# Fitting a minibinder to a Lactococcus mobilisation domain protein

The starting design is a helical, 76-residue minibinder that rests its third and fourth helices against the target, a bacterial mobilisation domain-containing protein from Lactococcus.

Target sequence: MNDAERFRDKHVHFMTTAEEKSQLKKNMRQAGYETLGSYLLKMGLEGIIINVDFSELRGALGDIGSLRNEFNRIGNNINQVTKHVNESKEIDAMDVYLLQEEVDRLKKQIEQFEKNVVARFNEKLRQLGVN

Starting design: MEVTQEKVKKVAEVLMNASPSTRKAGEELEKIAKKYPNMSILQKLEVKIKLAQVLANAVDSDDIDLAMKVYKILYS

Predicted starting complex, target first:
């Protein structure tokens, strides 16, 4: 055991909007964390989980392949941020912003997938005379 | 749609009780429901996809009774 060395002795600095910070704190508390630093570090280090389980989500919809590629790209970006933190470099606010834009784009793709499913359901109901 | 732990639990219950072919999917969703409050934003988006896929599978298999039950839970 080496008490003379602190294993977490580097700073990570980035800027957010007030709304972004409020949402991060809400997510942090919902996950049971008391500090943003510990929450963000865990989320950044666990970004690999994003890439683990899309085989069961692949269906007949043509957008699934695109969703998989976007999740893989986001996971790779999170891994790069994790390496940056581990190598004692600061998180750049632009890196955080770009990841947020990727997540927003993914949310829009998920909404389109959902709309397509609902549209097919409503069409099936119409064909069966259930309105 | 807004996803909540309760909605995941309810869909899981419907699947576990609907047929032998949907029971495994229901059990998997029940495990997900237990973890849902502690999931990250991206993990919660994955759950949303899984729930939409459950509805899609019911529609595509012409199981309209199951599709109606799942739809009512998701869009309630």
């Amino acid at each position: 055991m080496n008490d003379a060395e602190r294993f977490r002795d580097k700073h990570v600095h980035f800027m957010t909007t007030a709304e972004e910070k409020s949402q991060l704190k809400k997510n942090m508390r919902q996950a049971g964390y008391e500090t943003l630093g510990s929450y963000l570090l865990k989320m950044g280090l666990e970004g690999i989980i994003i890439n683990v389980d899309f085989s069961e989500l692949r269906g007949a919809l043509g957008d699934i392949g695109s969703l998989r590629n976007e999740f893989n790209r986001i996971g790779n970006n999170i891994n790069q941020v994790t390496k940056h933190v581990n190598e004692s470099k600061e998180i750049d606010a632009m890196d955080v912003y770009l990841l947020q834009e990727e997540v927003d784009r993914l949310k829009k793709q998920i909404e389109q997938f959902e709309k397509n499913v609902v549209a097919r359901f409503n069409e099936k109901l119409r064909q069966l005379g259930v309105n | 749609m807004e996803v909540t732990q309760e909605k995941v639990k309810k869909v899981a219950e419907v699947l576990m009780n609907a047929s032998p072919s949907t029971r495994k999917a229901g059990e998997e969703l029940e495990k997900i429901a237990k973890k849902y409050p502690n999931m990250s934003i991206l993990q919660k988006l994955e759950v949303k996809i899984k729930l939409a896929q459950v509805l899609a599978n019911a529609v595509d298999s012409d199981d309209i009774d199951l599709a109606m039950k799942v739809y009512k839970i998701l869009y309630s």

Binder Leu45, Ile49, Ala52 and Val59 follow a hydrophobic strip through target Ile110, Phe113 and Phe121, while binder Lys48, Asp60 and Asp62 form salt bridges. Every structure and binding effect described here is computed, not measured.

Each step makes replacements in the best binder so far, the template, and they carry forward only if the variant ranks higher.

## The faces of helices 3 and 4

Problem 1. Binder Tyr71, in helix 4, touches target Val118 and Phe121. What does Tyr71→Met do?

Solution. Predicted affinity falls. No reliable pose emerges, so contacts cannot explain why.

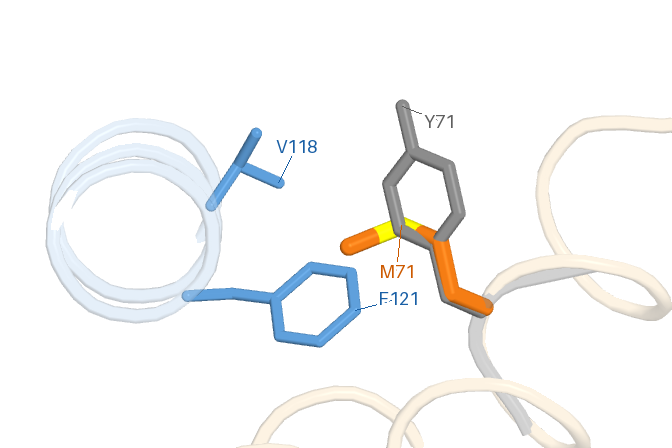
Tyr71→Met on the template's pose, with the old side chain gray, the new one orange, and target Val118 and Phe121 blue. Here and below, any dashes link polar atoms that lie close in one sampled model; only those that persist from model to model count as bonds in the text.

Problem 2. In helix 3, binder Leu45 meets target Lys107 and Ile110. How does Leu45→Met fare?

Solution. It ranks about level. Methionine also reaches target Leu106, but probably does much the same hydrophobic job.

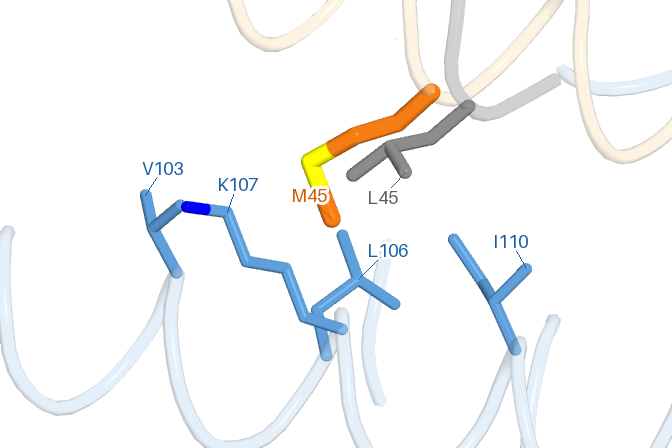
Leu45→Met beside target Leu106, Lys107 and Ile110.

Problem 3. Binder Leu45 touches target Lys107 and Ile110, and binder Asp60 pairs with target Arg120. What about Leu45→Phe + Asp60→Glu?

Solution. Predicted affinity holds steady. In a shifted pose, the ring adds target Phe71, Val103 and Leu106, while glutamate keeps the salt bridge and meets target Leu57. Extra contacts evidently need not improve the fit.

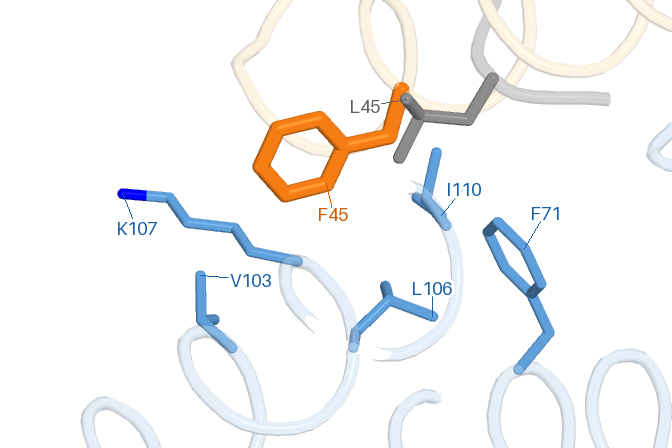
Leu45→Phe among target Phe71, Val103, Leu106, Lys107 and Ile110.

Problem 4. Leu45→Ile + Tyr71→Ser alters the side chains facing target Ile110 and Phe121, respectively. What follows?

Solution. The pair is predicted to diminish binding sharply, and yields no trustworthy pose. Serine's small size or isoleucine's branching near the backbone could be responsible, but their effects are not separated.

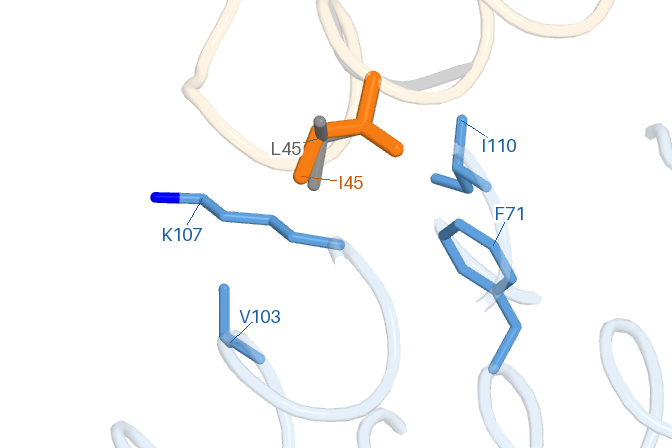
Leu45→Ile on the template's pose, near target Phe71, Lys107 and Ile110.

Problem 5. What if Tyr71→Gln puts an amide where the ring meets target Val118 and Phe121?

Solution. The variant ranks higher and becomes the template. Glutamine keeps only target Phe121. The pose shifts, bringing binder Ile49 against target Leu67, while target Glu114 gains packing from binder Lys48 and loses binder Tyr75. This reseating may be the benefit, though why methionine behaves differently is unclear.

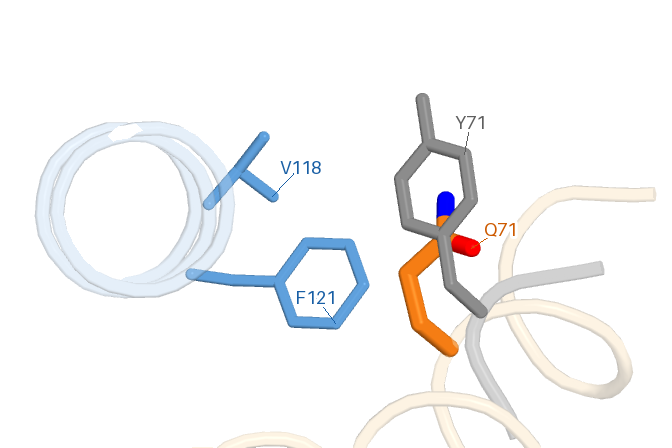
Tyr71→Gln beside target Val118 and Phe121.

## The loop and the start of helix 3

Problem 6. Binder Met39 sits in a loop without a lasting target contact. Does Met39→Leu matter?

Solution. Predicted binding is essentially unchanged. Leucine only grazes target Ile48, probably too lightly to count.

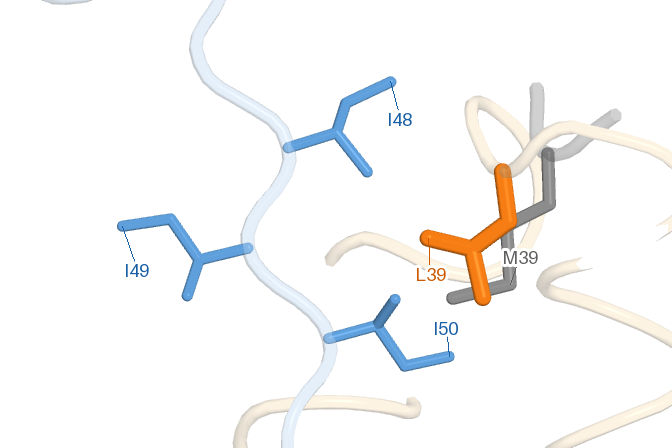
Met39→Leu near target Ile48, Ile49 and Ile50.

Problem 7. Binder Leu42 touches target Phe71 and Ile74, and binder Ile49 touches target Ile64, Leu67, Phe71 and Ile110. What comes of Leu42→Met + Ile49→Val?

Solution. Together they are predicted to boost binding, and both enter the template. Methionine extends to target Ile78 and Leu106, valine gives up target Ile64, and binder Tyr75 regains its hydrogen bond to target Glu114. The pair may fill this hydrophobic surface better, but neither earns the credit alone.

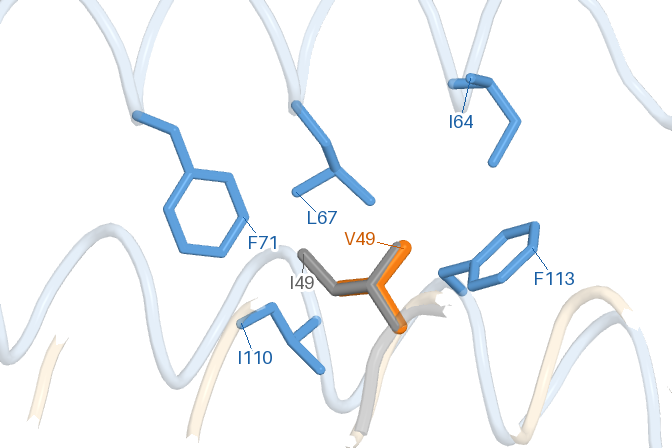
Ile49→Val among target Ile64, Leu67, Phe71 and Ile110.

## Along the target's hydrophobic surfaces

Problem 8. Binder Met68, in helix 4, lies against target Phe121, Leu125 and Val130. What does Met68→Lys do?

Solution. It is predicted to destabilize the complex severely. No dependable pose results, but placing a charge among nonpolar side chains is a plausible cost.

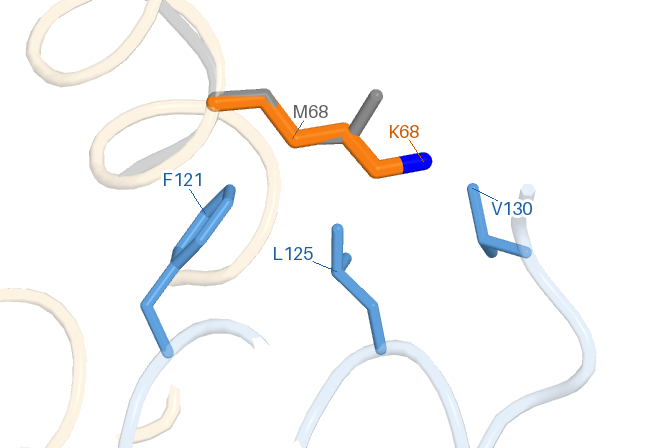
Met68→Lys on the template's pose, beside target Phe121, Leu125 and Val130.

Problem 9. Binder Lys50, in helix 3, has no consistent target partner. How does Lys50→Leu fare?

Solution. Predicted affinity rises, and the template takes the replacement. Leucine nestles against target Phe54, Leu57 and Leu61, and a shifted pose brings binder Ala25 and Glu28 into contact. Burying this greasy patch probably outweighs the lost salt bridge between binder Lys48 and target Glu114.

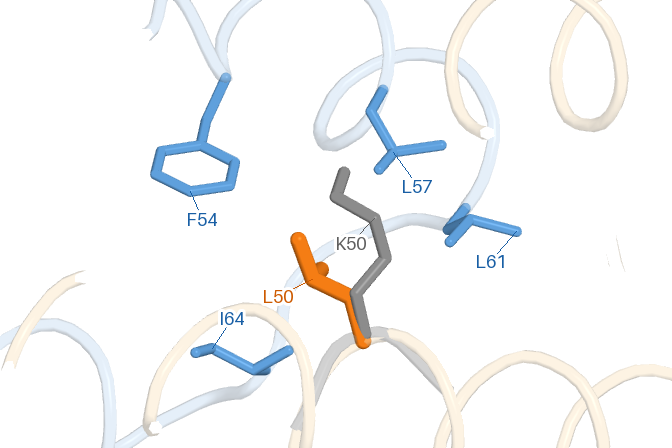
Lys50→Leu near target Phe54, Leu57 and Leu61, with the earlier binder laid onto the new pose.

Problem 10. Binder Met42 contacts target Phe71, Ile74, Ile78 and Leu106. What is the effect of Met42→Phe?

Solution. The ranking hardly moves. The ring keeps those partners and adds target Gly75, suggesting that either large hydrophobic side chain suffices.

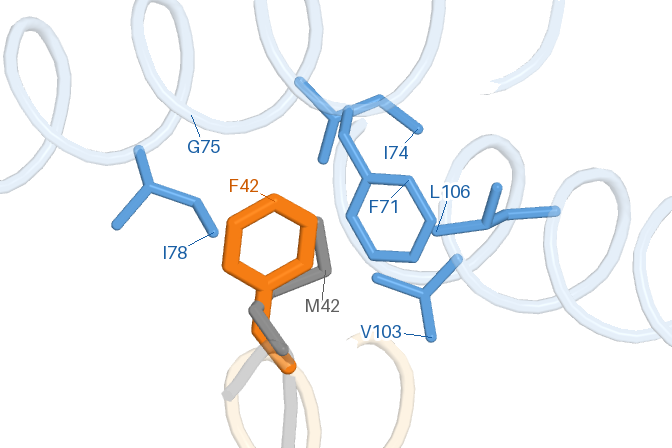
Met42→Phe among target Phe71, Ile74, Gly75, Ile78 and Leu106.

Problem 11. In helix 2, binder Leu29 touches target Leu57. What about Leu29→Phe?

Solution. It is expected to make little difference. Phenylalanine reaches target Leu61 as binder Ala25 loses it, perhaps an even trade.

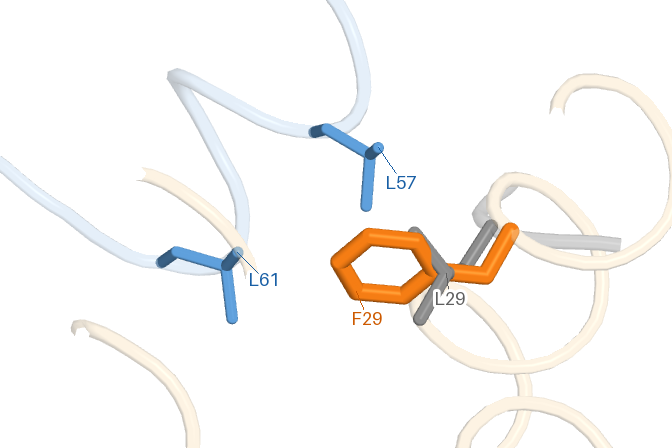
Leu29→Phe beside target Leu57 and Leu61.

## Polar contacts and the target's loop

Problem 12. Binder Lys48, in helix 3, leans on target Ile110 and Glu114. What happens when Lys48→Glu reverses its charge?

Solution. Predicted affinity stays about the same. Glutamate keeps both partners despite the neighbouring like charge, although binder Tyr75 loses target Glu114. With the salt bridge already absent, charge here may matter little.

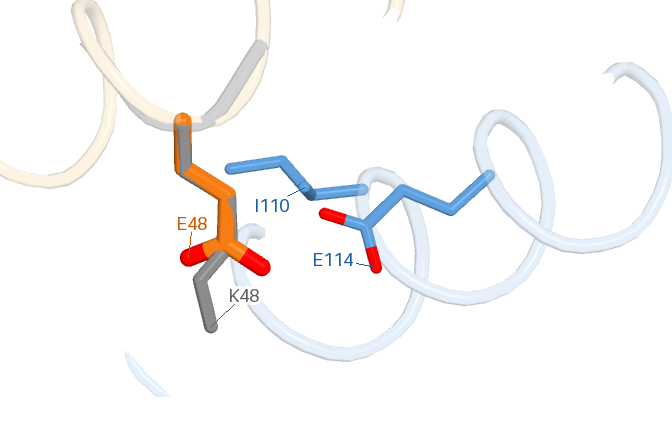
Lys48→Glu beside target Ile110 and Glu114.

Problem 13. Binder Lys35, in helix 2, hydrogen-bonds to the backbone of target Asn51. How does Lys35→Ala compare?

Solution. It ranks alongside the template. Alanine loses the bond and merely brushes target Val52, so that bond seems dispensable.

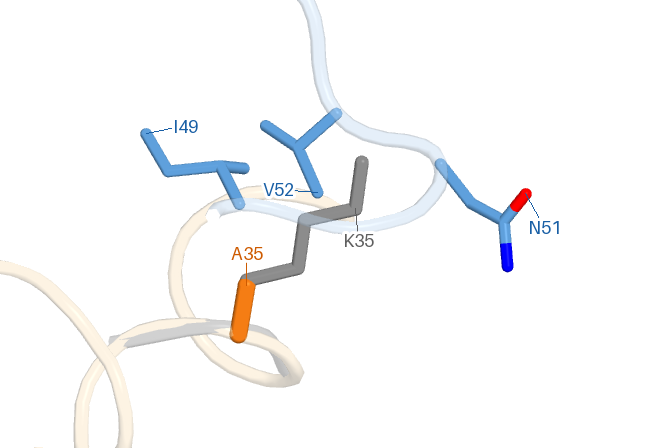
Lys35→Ala near target Asn51 and Val52.

Problem 14. Binder Ile32, in helix 2, touches target Phe54. Binder Gln43, in helix 3, touches target Val52 and Phe54 and hydrogen-bonds to the backbone of target Ile50. What does Ile32→Trp + Gln43→Met do?

Solution. The pair is expected to hurt. Tryptophan spreads over target Val52, Phe54 and Leu57, but the backbone bonds to target Ile50 and Asn51 vanish. A looser hold on this loop may be the cause, though this step cannot apportion blame.

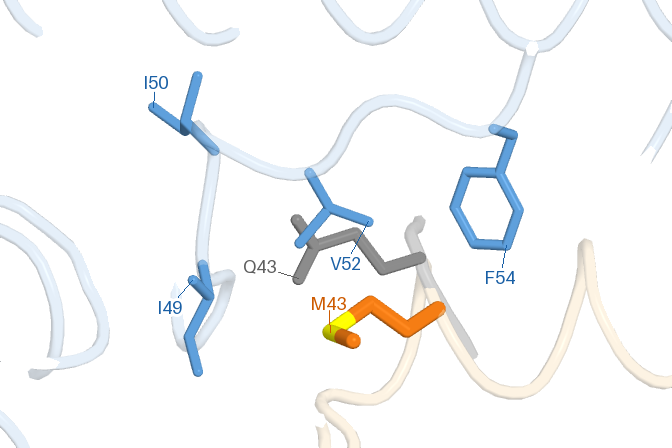
Gln43→Met near target Ile49, Ile50, Val52 and Phe54.

Problem 15. What does Gln43→Met do alone, at the position bonded to target Ile50?

Solution. Predicted affinity drops. Methionine keeps only target Val52, the same backbone bonds disappear, and binder Met39 leaves target Val52 and Phe54. Glutamine's amide probably anchors the loop with a hydrogen bond that methionine cannot supply.

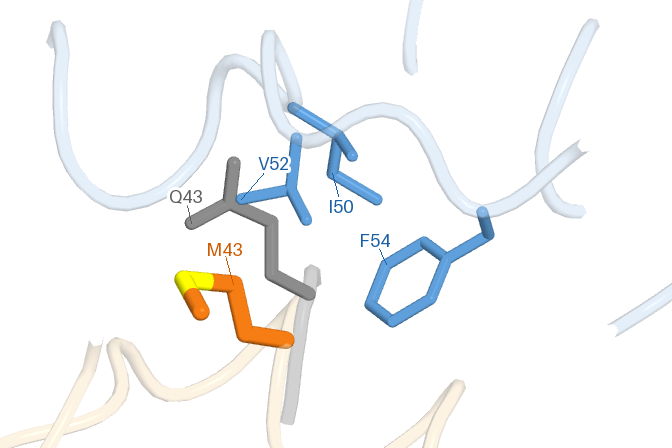
Gln43→Met beside target Ile50, Val52 and Phe54.

## The centre and edges of the interface

Problem 16. Binder Met68 now touches target Phe121 and Leu125. What follows from Met68→Phe?

Solution. Little changes in predicted binding. The ring retains only target Phe121, but staying nonpolar may be why it is tolerated where lysine is not.

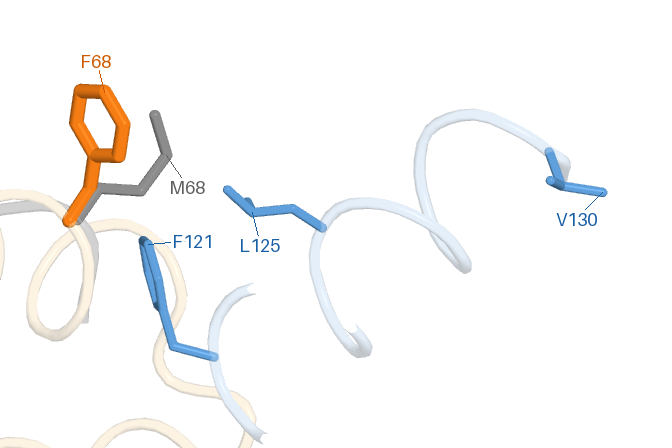
Met68→Phe near target Phe121, Leu125 and Val130.

Problem 17. Binder Glu46, in helix 3, lies against target Phe54 and Phe71 and forms salt bridges with target Arg58 and Arg68. How does Glu46→Met fare?

Solution. It ranks lower. Methionine keeps the aromatic neighbours but cannot pair with the arginines, the likely cost. Some helix 2 contacts also lapse.

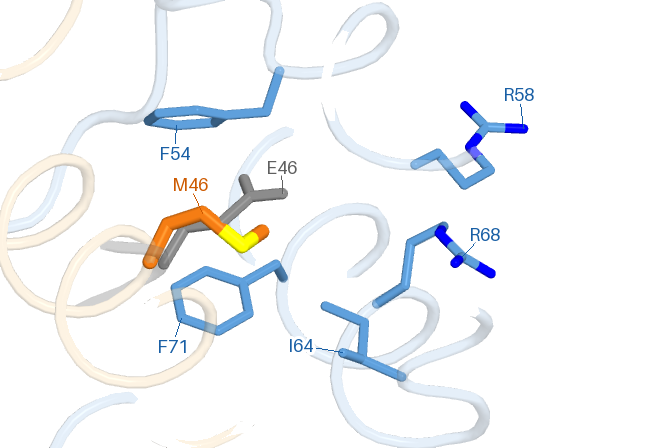
Glu46→Met among target Phe54, Arg58, Arg68 and Phe71.

Problem 18. Binder Asn57, in helix 3, hydrogen-bonds to the backbone of target Leu61. What about Asn57→Ser?

Solution. The predicted effect is neutral. Serine scarcely reaches that residue, but binder Gln53 takes over the bond, which may compensate.

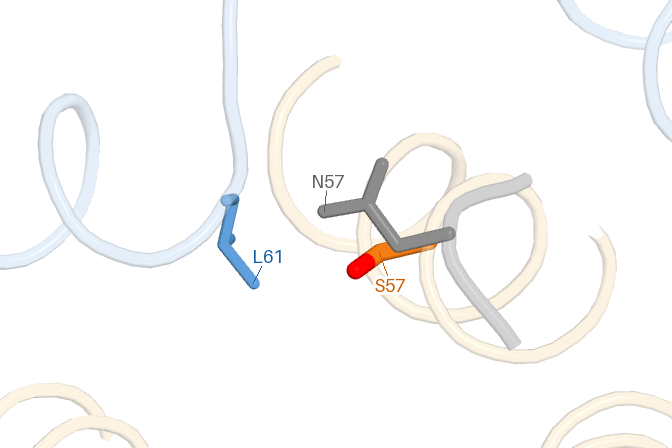
Asn57→Ser beside target Leu61.

Problem 19. Binder Glu28, in helix 2, touches target Leu57 and the similarly charged target Glu56. What does Glu28→Gln do?

Solution. Predicted affinity is about level. A hydrogen bond to target Glu56 replaces the like-charge pairing; perhaps water blunts both interactions.

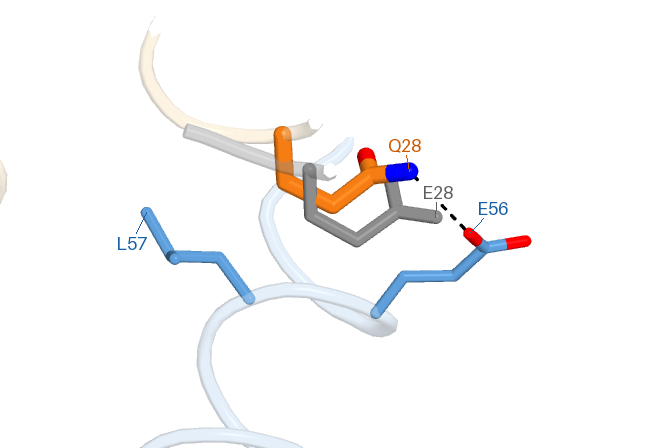
Glu28→Gln beside target Glu56 and Leu57.

## The whole interface

The best design is the template from step 9, carrying Leu42→Met + Ile49→Val + Lys50→Leu + Tyr71→Gln. It ranks far higher than the start, and its interface is predicted with confidence.

Final design: MEVTQEKVKKVAEVLMNASPSTRKAGEELEKIAKKYPNMSIMQKLEVKVLLAQVLANAVDSDDIDLAMKVQKILYS

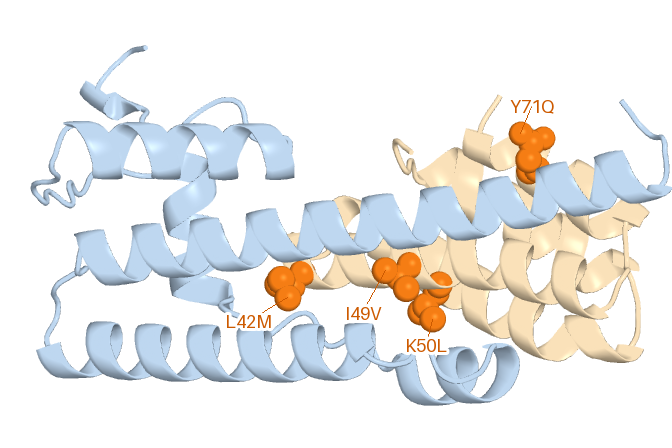
The final complex, with the target pale blue, the binder pale orange and side chains that differ from the start as orange spheres.

The predictions favor a broad hydrophobic surface on helix 3. Binder Leu50 covers target Phe54, Leu57 and Leu61, while binder Met42, Leu45 and Val49 gather around target Phe71. Binder positions 42 and 68 accept methionine or phenylalanine, and aromatic bulk at 29 or 42 brings no clear gain.

They also favor particular polar residues on the binder: glutamine at 43 for the target's loop backbone, glutamate at 46 for target Arg58 and Arg68, and glutamine at 71 beside target Phe121. The choices to avoid, by these predictions, are methionine at binder positions 43, 46 or 71, the combination Leu45→Ile + Tyr71→Ser, and lysine at 68, where the target offers a nonpolar patch.